The target is a DUF2203 family protein from a Bdellovibrionales bacterium.

Target sequence: MLGPQVVEICRQGKVSIDTANERVAVIWRFTKTQSQLVDRLIAQLEAVNHDQLDRVNELETEINDLINRWHSKIRKLGGCPKGLWMADFDSGDGYFSWKFPEREILYWRPYEDGFADRMPVEKWLRRRNLQATAYAASILP

Starting binder: DEERYRLIIAFWLLDYLLERYRKRLKKRAKKNPTPNVKKKLKRIKKIMKKFRKFMRNRKSSNEESIFSLLRIVIRVIRA

Predicted complex (target, then binder):
């Protein structure tokens, strides 16, 4: 890995917004389940006393396993996990940005900016429609 | 590869814990807005901002700093 690389580049292939929304419908329920289990274990970890090293290790292992399962599921469905509990889908010109508990793709963001505010996906759609109209006009005689 | 995923998940878990703590402080500030609670809320926001900037610029070989931060956050959450 070269240079500073905290935010992973999505390499799952481009998807349409309709495909991304289909994937979000599938992952929403799984994310609800995994996040609830992780939150319960975090609460147990918060309550564990300082010297219970075996119990701390057990809880951390269970939490990591649940997060790994979630990570793997998101990737199998063509997404790029970006944190708990959010994922991106490659739009071809940036990312459709999803964050649990959003029920569908509501936001988009550019490739190079991992921490910028997400823009409403309607703005991305509008911009893309304007570009398509301009291109069509440019190839007419 | 496996080590890289462990580190990334540790980053995400730490960020998640910080956000969980911030939300609890925000609820307390809404119920009982004291200067002490407001000061803590300002401080945690600054820590989260610095942490997220650090994560963006970090090279994979700097694992010791992340685990030190995780231990600190767990102690703060327990208080």
């Amino acid at each position: 890995m070269l240079g500073p690389q905290v935010v992973e580049i999505c390499r799952q292939g481009k998807v349409s917004i309709d495909t991304a929304n289909e994937r979000v419908a599938v992952i929403w329920r799984f994310t609800k389940t995994q996040s609830q289990l992780v939150d319960r274990l975090i609460a147990q970890l918060e309550a564990v006393n300082h010297d219970q090293l075996d119990r701390v290790n057990e809880l951390e292992t269970e939490i990591n396993d649940l997060i790994n399962r979630w990570h793997s599921k998101i990737r199998k469905l063509g997404g790029c996990p970006k944190g708990l509990w959010m994922a991106d889908f490659d739009s071809g010109d940036g990312y459709f940005s999803w964050k649990f508990p959003e029920r569908e793709i509501l936001y988009w963001r550019p490739y190079e900016d991992g921490f910028a505010d997400r823009m409403p996906v309607e703005k991305w759609l509008r911009r893309r429609n304007l570009q398509a109209t301009a291109y069509a006009a440019s190839i007419l005689p | 590869d496996e080590e890289r995923y462990r580190l990334i998940i540790a980053f995400w878990l730490l960020d998640y814990l910080l956000e969980r703590y911030r939300k609890r402080l925000k609820k307390r500030a809404k119920k009982n807005p004291t200067p002490n609670v407001k000061k803590k809320l300002k401080r945690i926001k600054k820590i989260m901002k610095k942490f997220r900037k650090f994560m963006r610029n970090r090279k994979s070989s700097n694992e010791e700093s992340i685990f030190s931060l995780l231990r600190i956050v767990i102690r703060v959450i327990r208080a």

All structures and binding effects here are predictions, not measurements, and may be mistaken.

Q: Any binding penalty from R4M/W12T?

A: Yes, a penalty is predicted. In the starting binder's first helix, R4 forms a salt bridge with target E8, and the broad W12 ring lies against target H71 and P81 through L84. The candidate has no reliable pose, so losing those contacts is only a plausible cause. The starting binder remains the current lead.

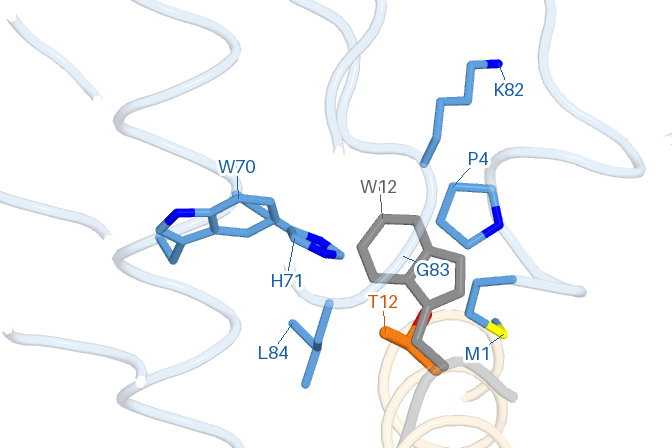
W12T near target H71, K82, G83 and L84, with the old side chain gray, the new one orange and target residues blue. Throughout, dashed lines are the polar contacts of just the one model drawn; the text follows the consensus of the predictions, so the two can differ.

Q: Would ordering I9N/W12E give me a better binder than I have now?

A: No, an equivalent one is expected. In helix 1, I9 touches target I67 and N68; asparagine keeps I67 and hydrogen bonds to target N64 and N68. Binder E12 gives up most of tryptophan's contacts but hydrogen bonds to target H71. The pose shifts, and polar gains may offset lost packing. Neither mutation is kept.

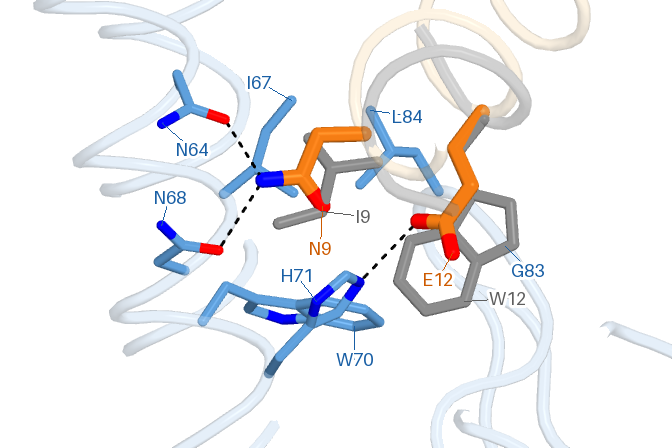
I9N/W12E beside target N64, I67, N68 and H71.

Q: I'm worried L13F/R52K might wreck binding. Should I be?

A: No, predicted binding stays about the same. Binder L13 touches target I63, and the larger phenylalanine also reaches I42 and I67. In helix 2, K52 loses arginine's faint contact with target F115. Losses elsewhere, including the salt bridge from binder R20 to target E46, may cancel the added packing. The current lead stands.

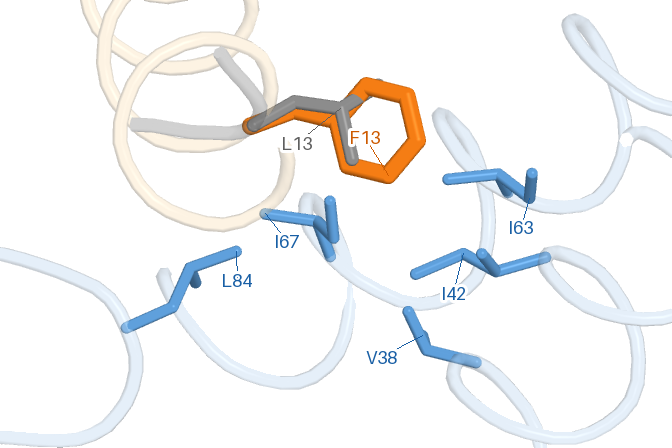
L13F among target I42, I63 and I67.

Q: Does R24Y/R56Y/R58L carry a binding penalty?

A: Yes, it is predicted to bind worse and is dropped. Neutral tyrosine cannot replace binder R24's salt bridge to target E46. In helix 2, Y56 leaves target F115 and only grazes V7, while loop position 58 stays marginal. The lost charge pair is a reasonable suspect, though it is not tested alone.

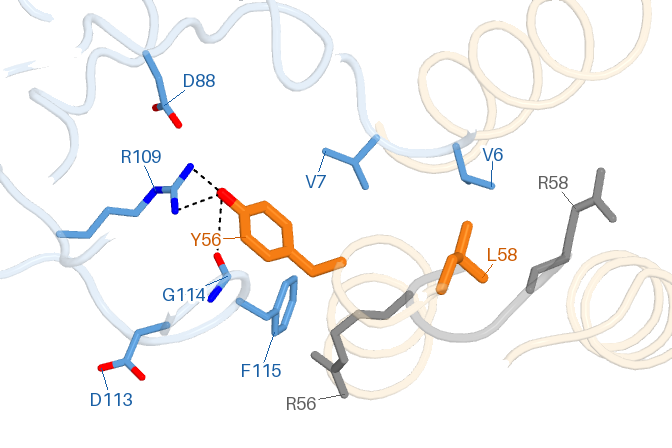
R56Y/R58L near target V6, V7 and F115.

Q: Would Y5A/F54W give me a better binder?

A: No, it is modelled as equivalent and is not kept. Alanine removes binder Y5's contact with target H71, and position 54 in helix 2 has no lasting contact with either ring. Binder F11 newly meets target V6. Y5 appears dispensable here.

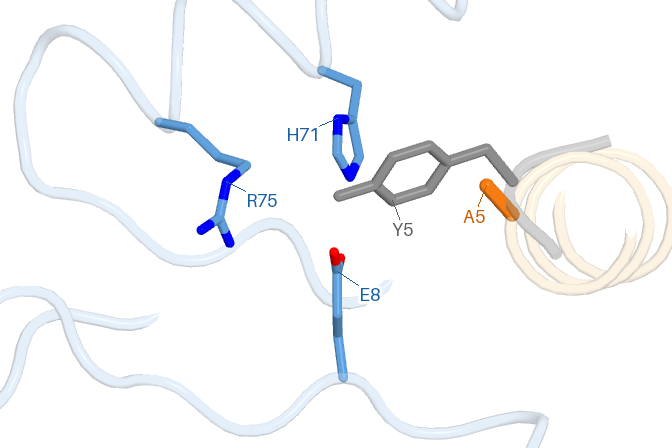
Y5A near target E8, H71 and R75.

Q: Should I worry about binding with I9V/W12L?

A: Yes, it is predicted to worsen sharply, so the current lead stays. Both side chains remain hydrophobic but shrink, where I9 met target I67 and N68 and W12 covered the patch around target G83. Greasiness alone may not suffice, though no dependable pose emerges to show why.

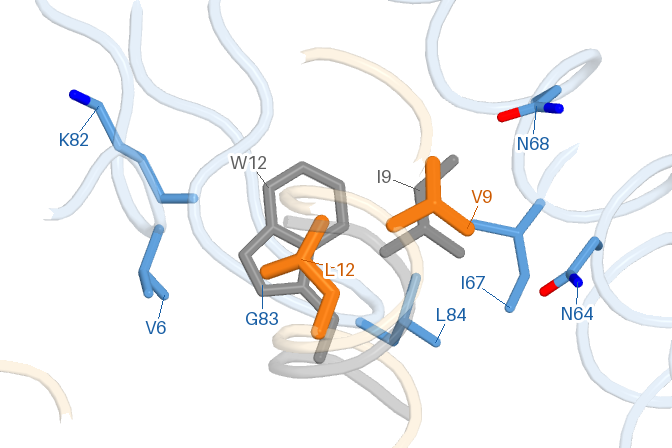
I9V/W12L near target I67, N68, G83 and L84.

Q: Any cost to binding from I9F/Y16K?

A: Yes, a large predicted cost, and both are discarded. Binder Y16 hydrogen bonds to target D39 and W85 and rests against I42 and L84. Lysine could pair with aspartate but lacks the ring, while F9 might crowd target I67 and N68. Both ideas are conjecture, since the candidate cannot be placed with confidence.

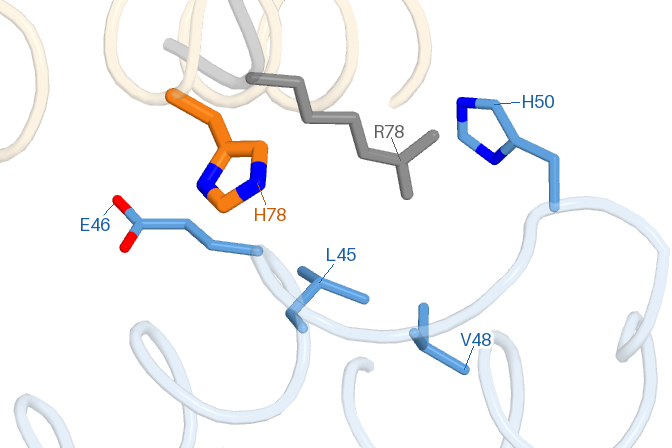
I9F laid onto the earlier design's pose, near target N64, I67 and N68.

Q: Would ordering I9N/M55K/I77V improve on what I have?

A: Yes, a better binder is predicted, and it becomes the current lead. Binder N9 retains the contact with target I67 and adds hydrogen bonds to N64, N68 and H71, polar neighbours that suit an amide. In helix 2, K55 trades a graze of target V6 for contact with L2. In helix 3, V77 lets go of target E46, which now hydrogen bonds to binder Y21. The N9 network is an appealing explanation, but the mutations share the credit.

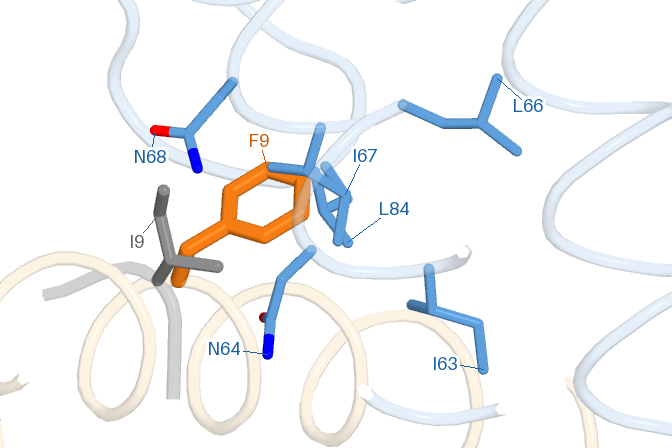

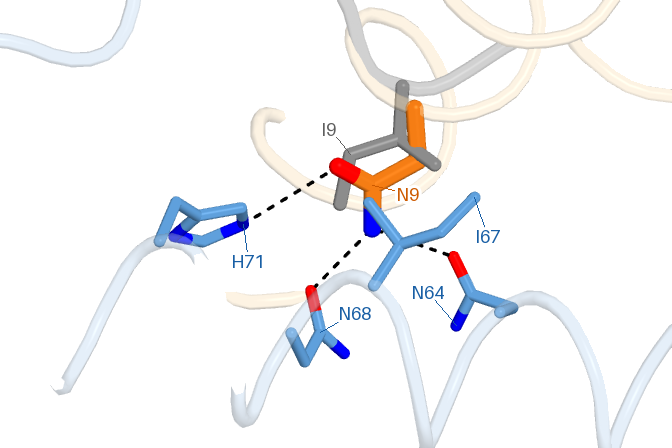

I9N beside target N64, I67, N68 and H71.

Q: Might R20K/R58V/R78Q wreck binding?

A: No, it seems to leave predicted binding alone. Binder K20 preserves the salt bridge to target D39, suggesting either positive side chain serves. In helix 3, Q78 keeps arginine's hydrogen bond to the target backbone at E46 but loses that at V48. Binder V58 gains contact with target V6. None is carried forward.

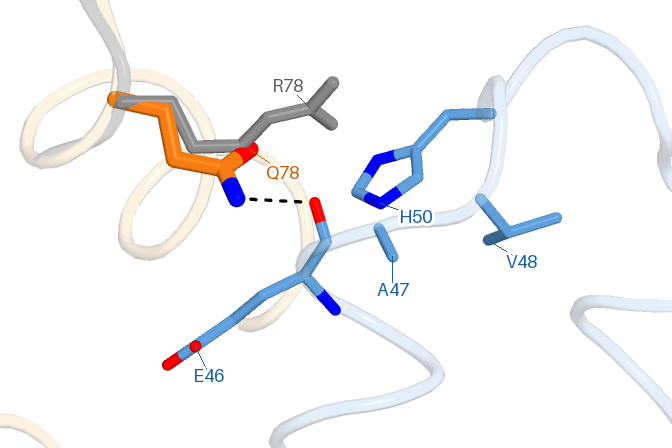
R78Q near target E46, V48 and H50.

Q: Any binding penalty from N9A/R71Q?

A: Yes, a computed penalty, and the pair is dropped. Binder A9 still touches target I67, but its methyl group cannot hydrogen bond. In helix 3, Q71 replaces a salt bridge to target E60 with a hydrogen bond and loses target H50 and V56. Either mutation could be responsible.

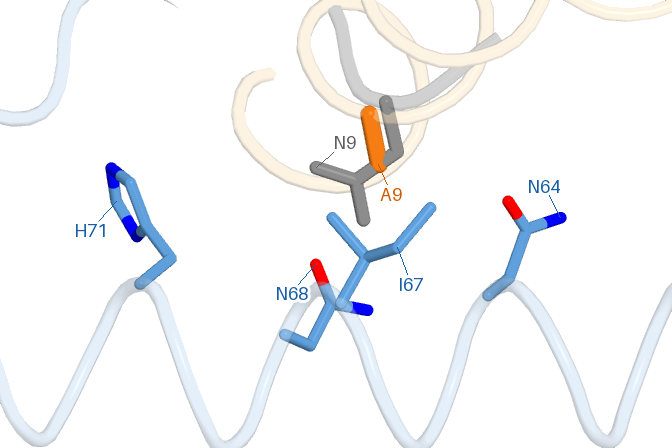
N9A beside target N64, I67, N68 and H71.

Q: Would R6Y/W12I get me a better binder?

A: No, a far worse one is predicted, and the current lead stays. Binder position 6 touches target N64 either way. Binder I12 holds target G83 and L84 but loses H71, P81 and K82. Unlike glutamate, isoleucine offers that histidine no hydrogen bond in return, which may matter, although R6Y could contribute.

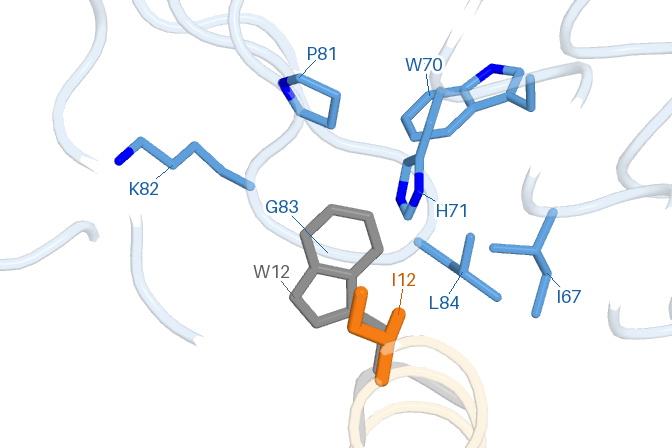
W12I near target H71, P81, G83 and L84.

Q: I'm worried about N9L/L13W/L17K. Should I be?

A: Yes, binding is predicted to worsen greatly, and the candidate is rejected. Leucine cannot make binder N9's hydrogen bonds, W13 adds bulk where leucine met target I63 and L84, and K17 puts charge where leucine met the hydrophobic target I42. With no trustworthy pose, these remain possible reasons.

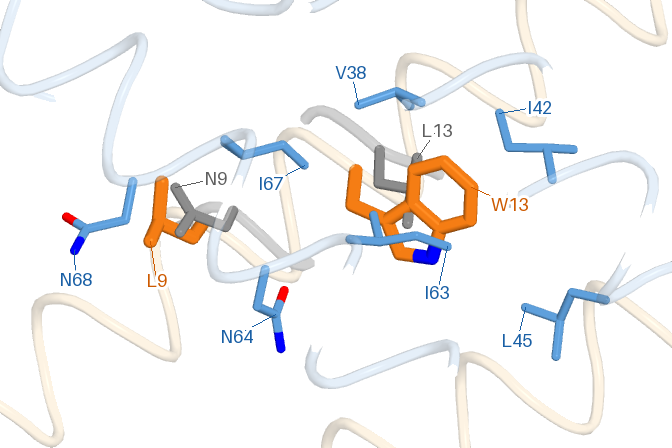
N9L/L13W near target I42, I63, N64 and N68.

Q: Is there a binding penalty for R6F/L13F?

A: Yes, one is expected, so neither is kept. Binder F6 still meets target N64, and F13 adds target V38 and I42 to leucine's contacts. Meanwhile binder Y5, R71 and I74 lose touch with target H71, H50 and E46, respectively. Again, wider contact at position 13 comes without an overall gain.

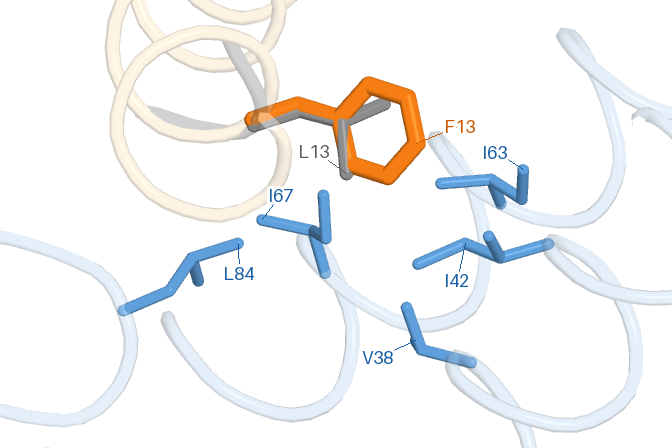
L13F among target V38, I42, I63 and L84.

Q: Would ordering S61F/F67T give me a better binder?

A: Yes, it is predicted to bind better and becomes the current lead. Loop residue S61 had no lasting contact, whereas F61 lies against target P4, a favorable pairing of aromatic ring and proline. In helix 3, the smaller T67 largely withdraws from target E60. Binder R24 regains its salt bridge to target E46, and binder R71 hydrogen bonds to target N57. Any of these may help.

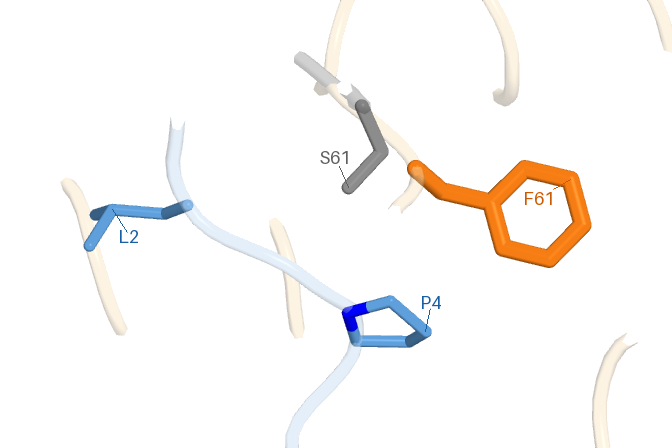
S61F beside target L2 and P4.

Q: Should I fear for binding with W12E/K39R/R56K?

A: No, modelled binding is about unchanged. Binder E12 again exchanges broad packing for a hydrogen bond to target H71, still touching G83. In helix 2, R39 makes no lasting contact and K56 reaches target F115. The trade seems even, and the current lead stays.

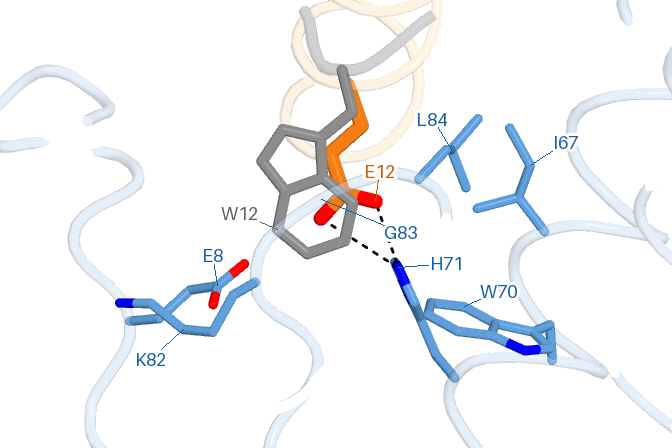
W12E near target H71, K82, G83 and L84.

Q: Any penalty from just W12E/R56K?

A: None is predicted, and no bonus either, so it is not adopted. Binder E12 engages target H71 and G83 as before, but K56 now has no stable partner. Apparently neither K39R nor the contact with target F115 mattered much.

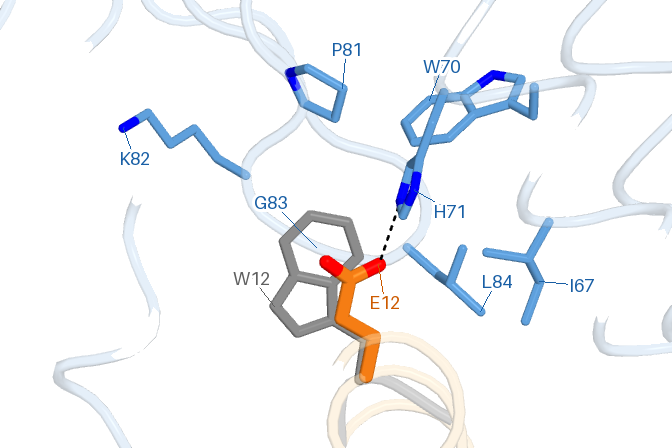
W12E beside target H71, P81 and G83.

Q: Would A10F/W12E give me a better binder than I have now?

A: Yes, a better one is predicted, and it becomes the current lead. Binder A10 had no lasting contact, while F10 reaches from helix 1 to target E60 and N64. Binder E12 hydrogen bonds to target H71, and binder R6 gains a salt bridge to target E60, although binder F11 and F61 leave target P4. Since earlier W12E candidates were neutral, F10 is the likelier source of the gain, but it is never tested alone.

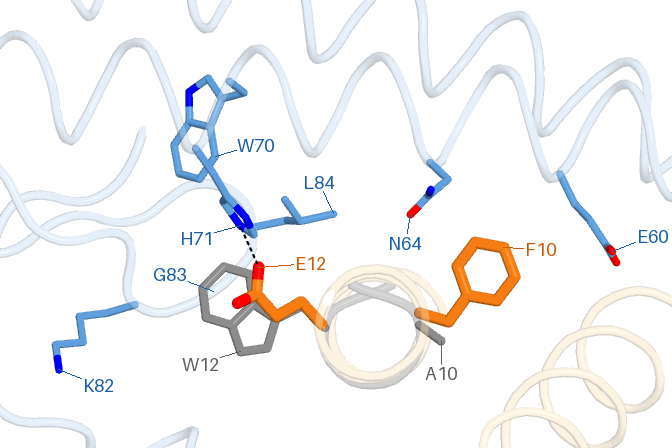
A10F/W12E near target E60, N64, H71 and G83.

This candidate is the best overall. It carries I9N/A10F/W12E/M55K/S61F/F67T/I77V and is predicted to bind far better than the start, with a confidently modelled interface.

Final binder: DEERYRLINFFELLDYLLERYRKRLKKRAKKNPTPNVKKKLKRIKKIMKKFRKFKRNRKSFNEESITSLLRIVIRVVRA

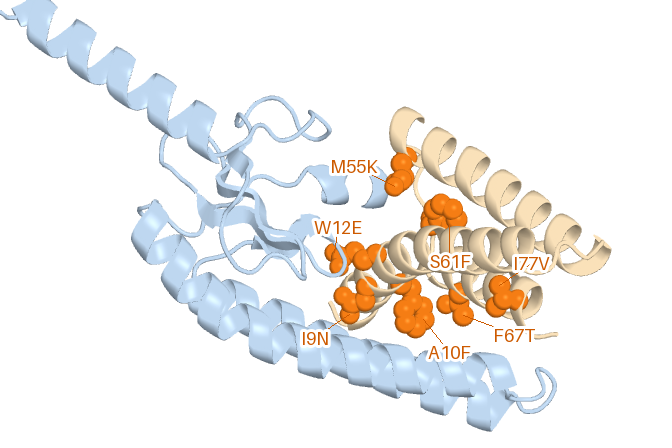
The final complex, with the target pale blue, the binder pale orange and side chains that differ from the start as orange spheres.

The predictions favor a first helix that mixes polar and hydrophobic contacts. They support asparagine at binder position 9 for target N64, N68 and H71, and probably phenylalanine at 10 against target E60 and N64. Position 12 accepts tryptophan or glutamate, both of which reach target H71. Leucines at 13 and 17 cover target I42, and tyrosine at 16 joins a hydrogen bond to target D39 with packing against L84 and W85.

Around these, the predictions favor positive charges at binder positions 6, 20, 24 and 71, facing the target's acidic D39, E46 and E60. Binder Y21 also hydrogen bonds to target E46, while I74, R75, V77 and R78 in helix 3 hold the target stretch from L45 to H50.

They disfavor threonine, leucine or isoleucine at binder position 12, replacing N9 with a nonpolar residue, lysine at 16 or 17, aromatic rings at 6, and removing the charge at 24 or 71. Each of those mutations came with others, so these cautions are inferences.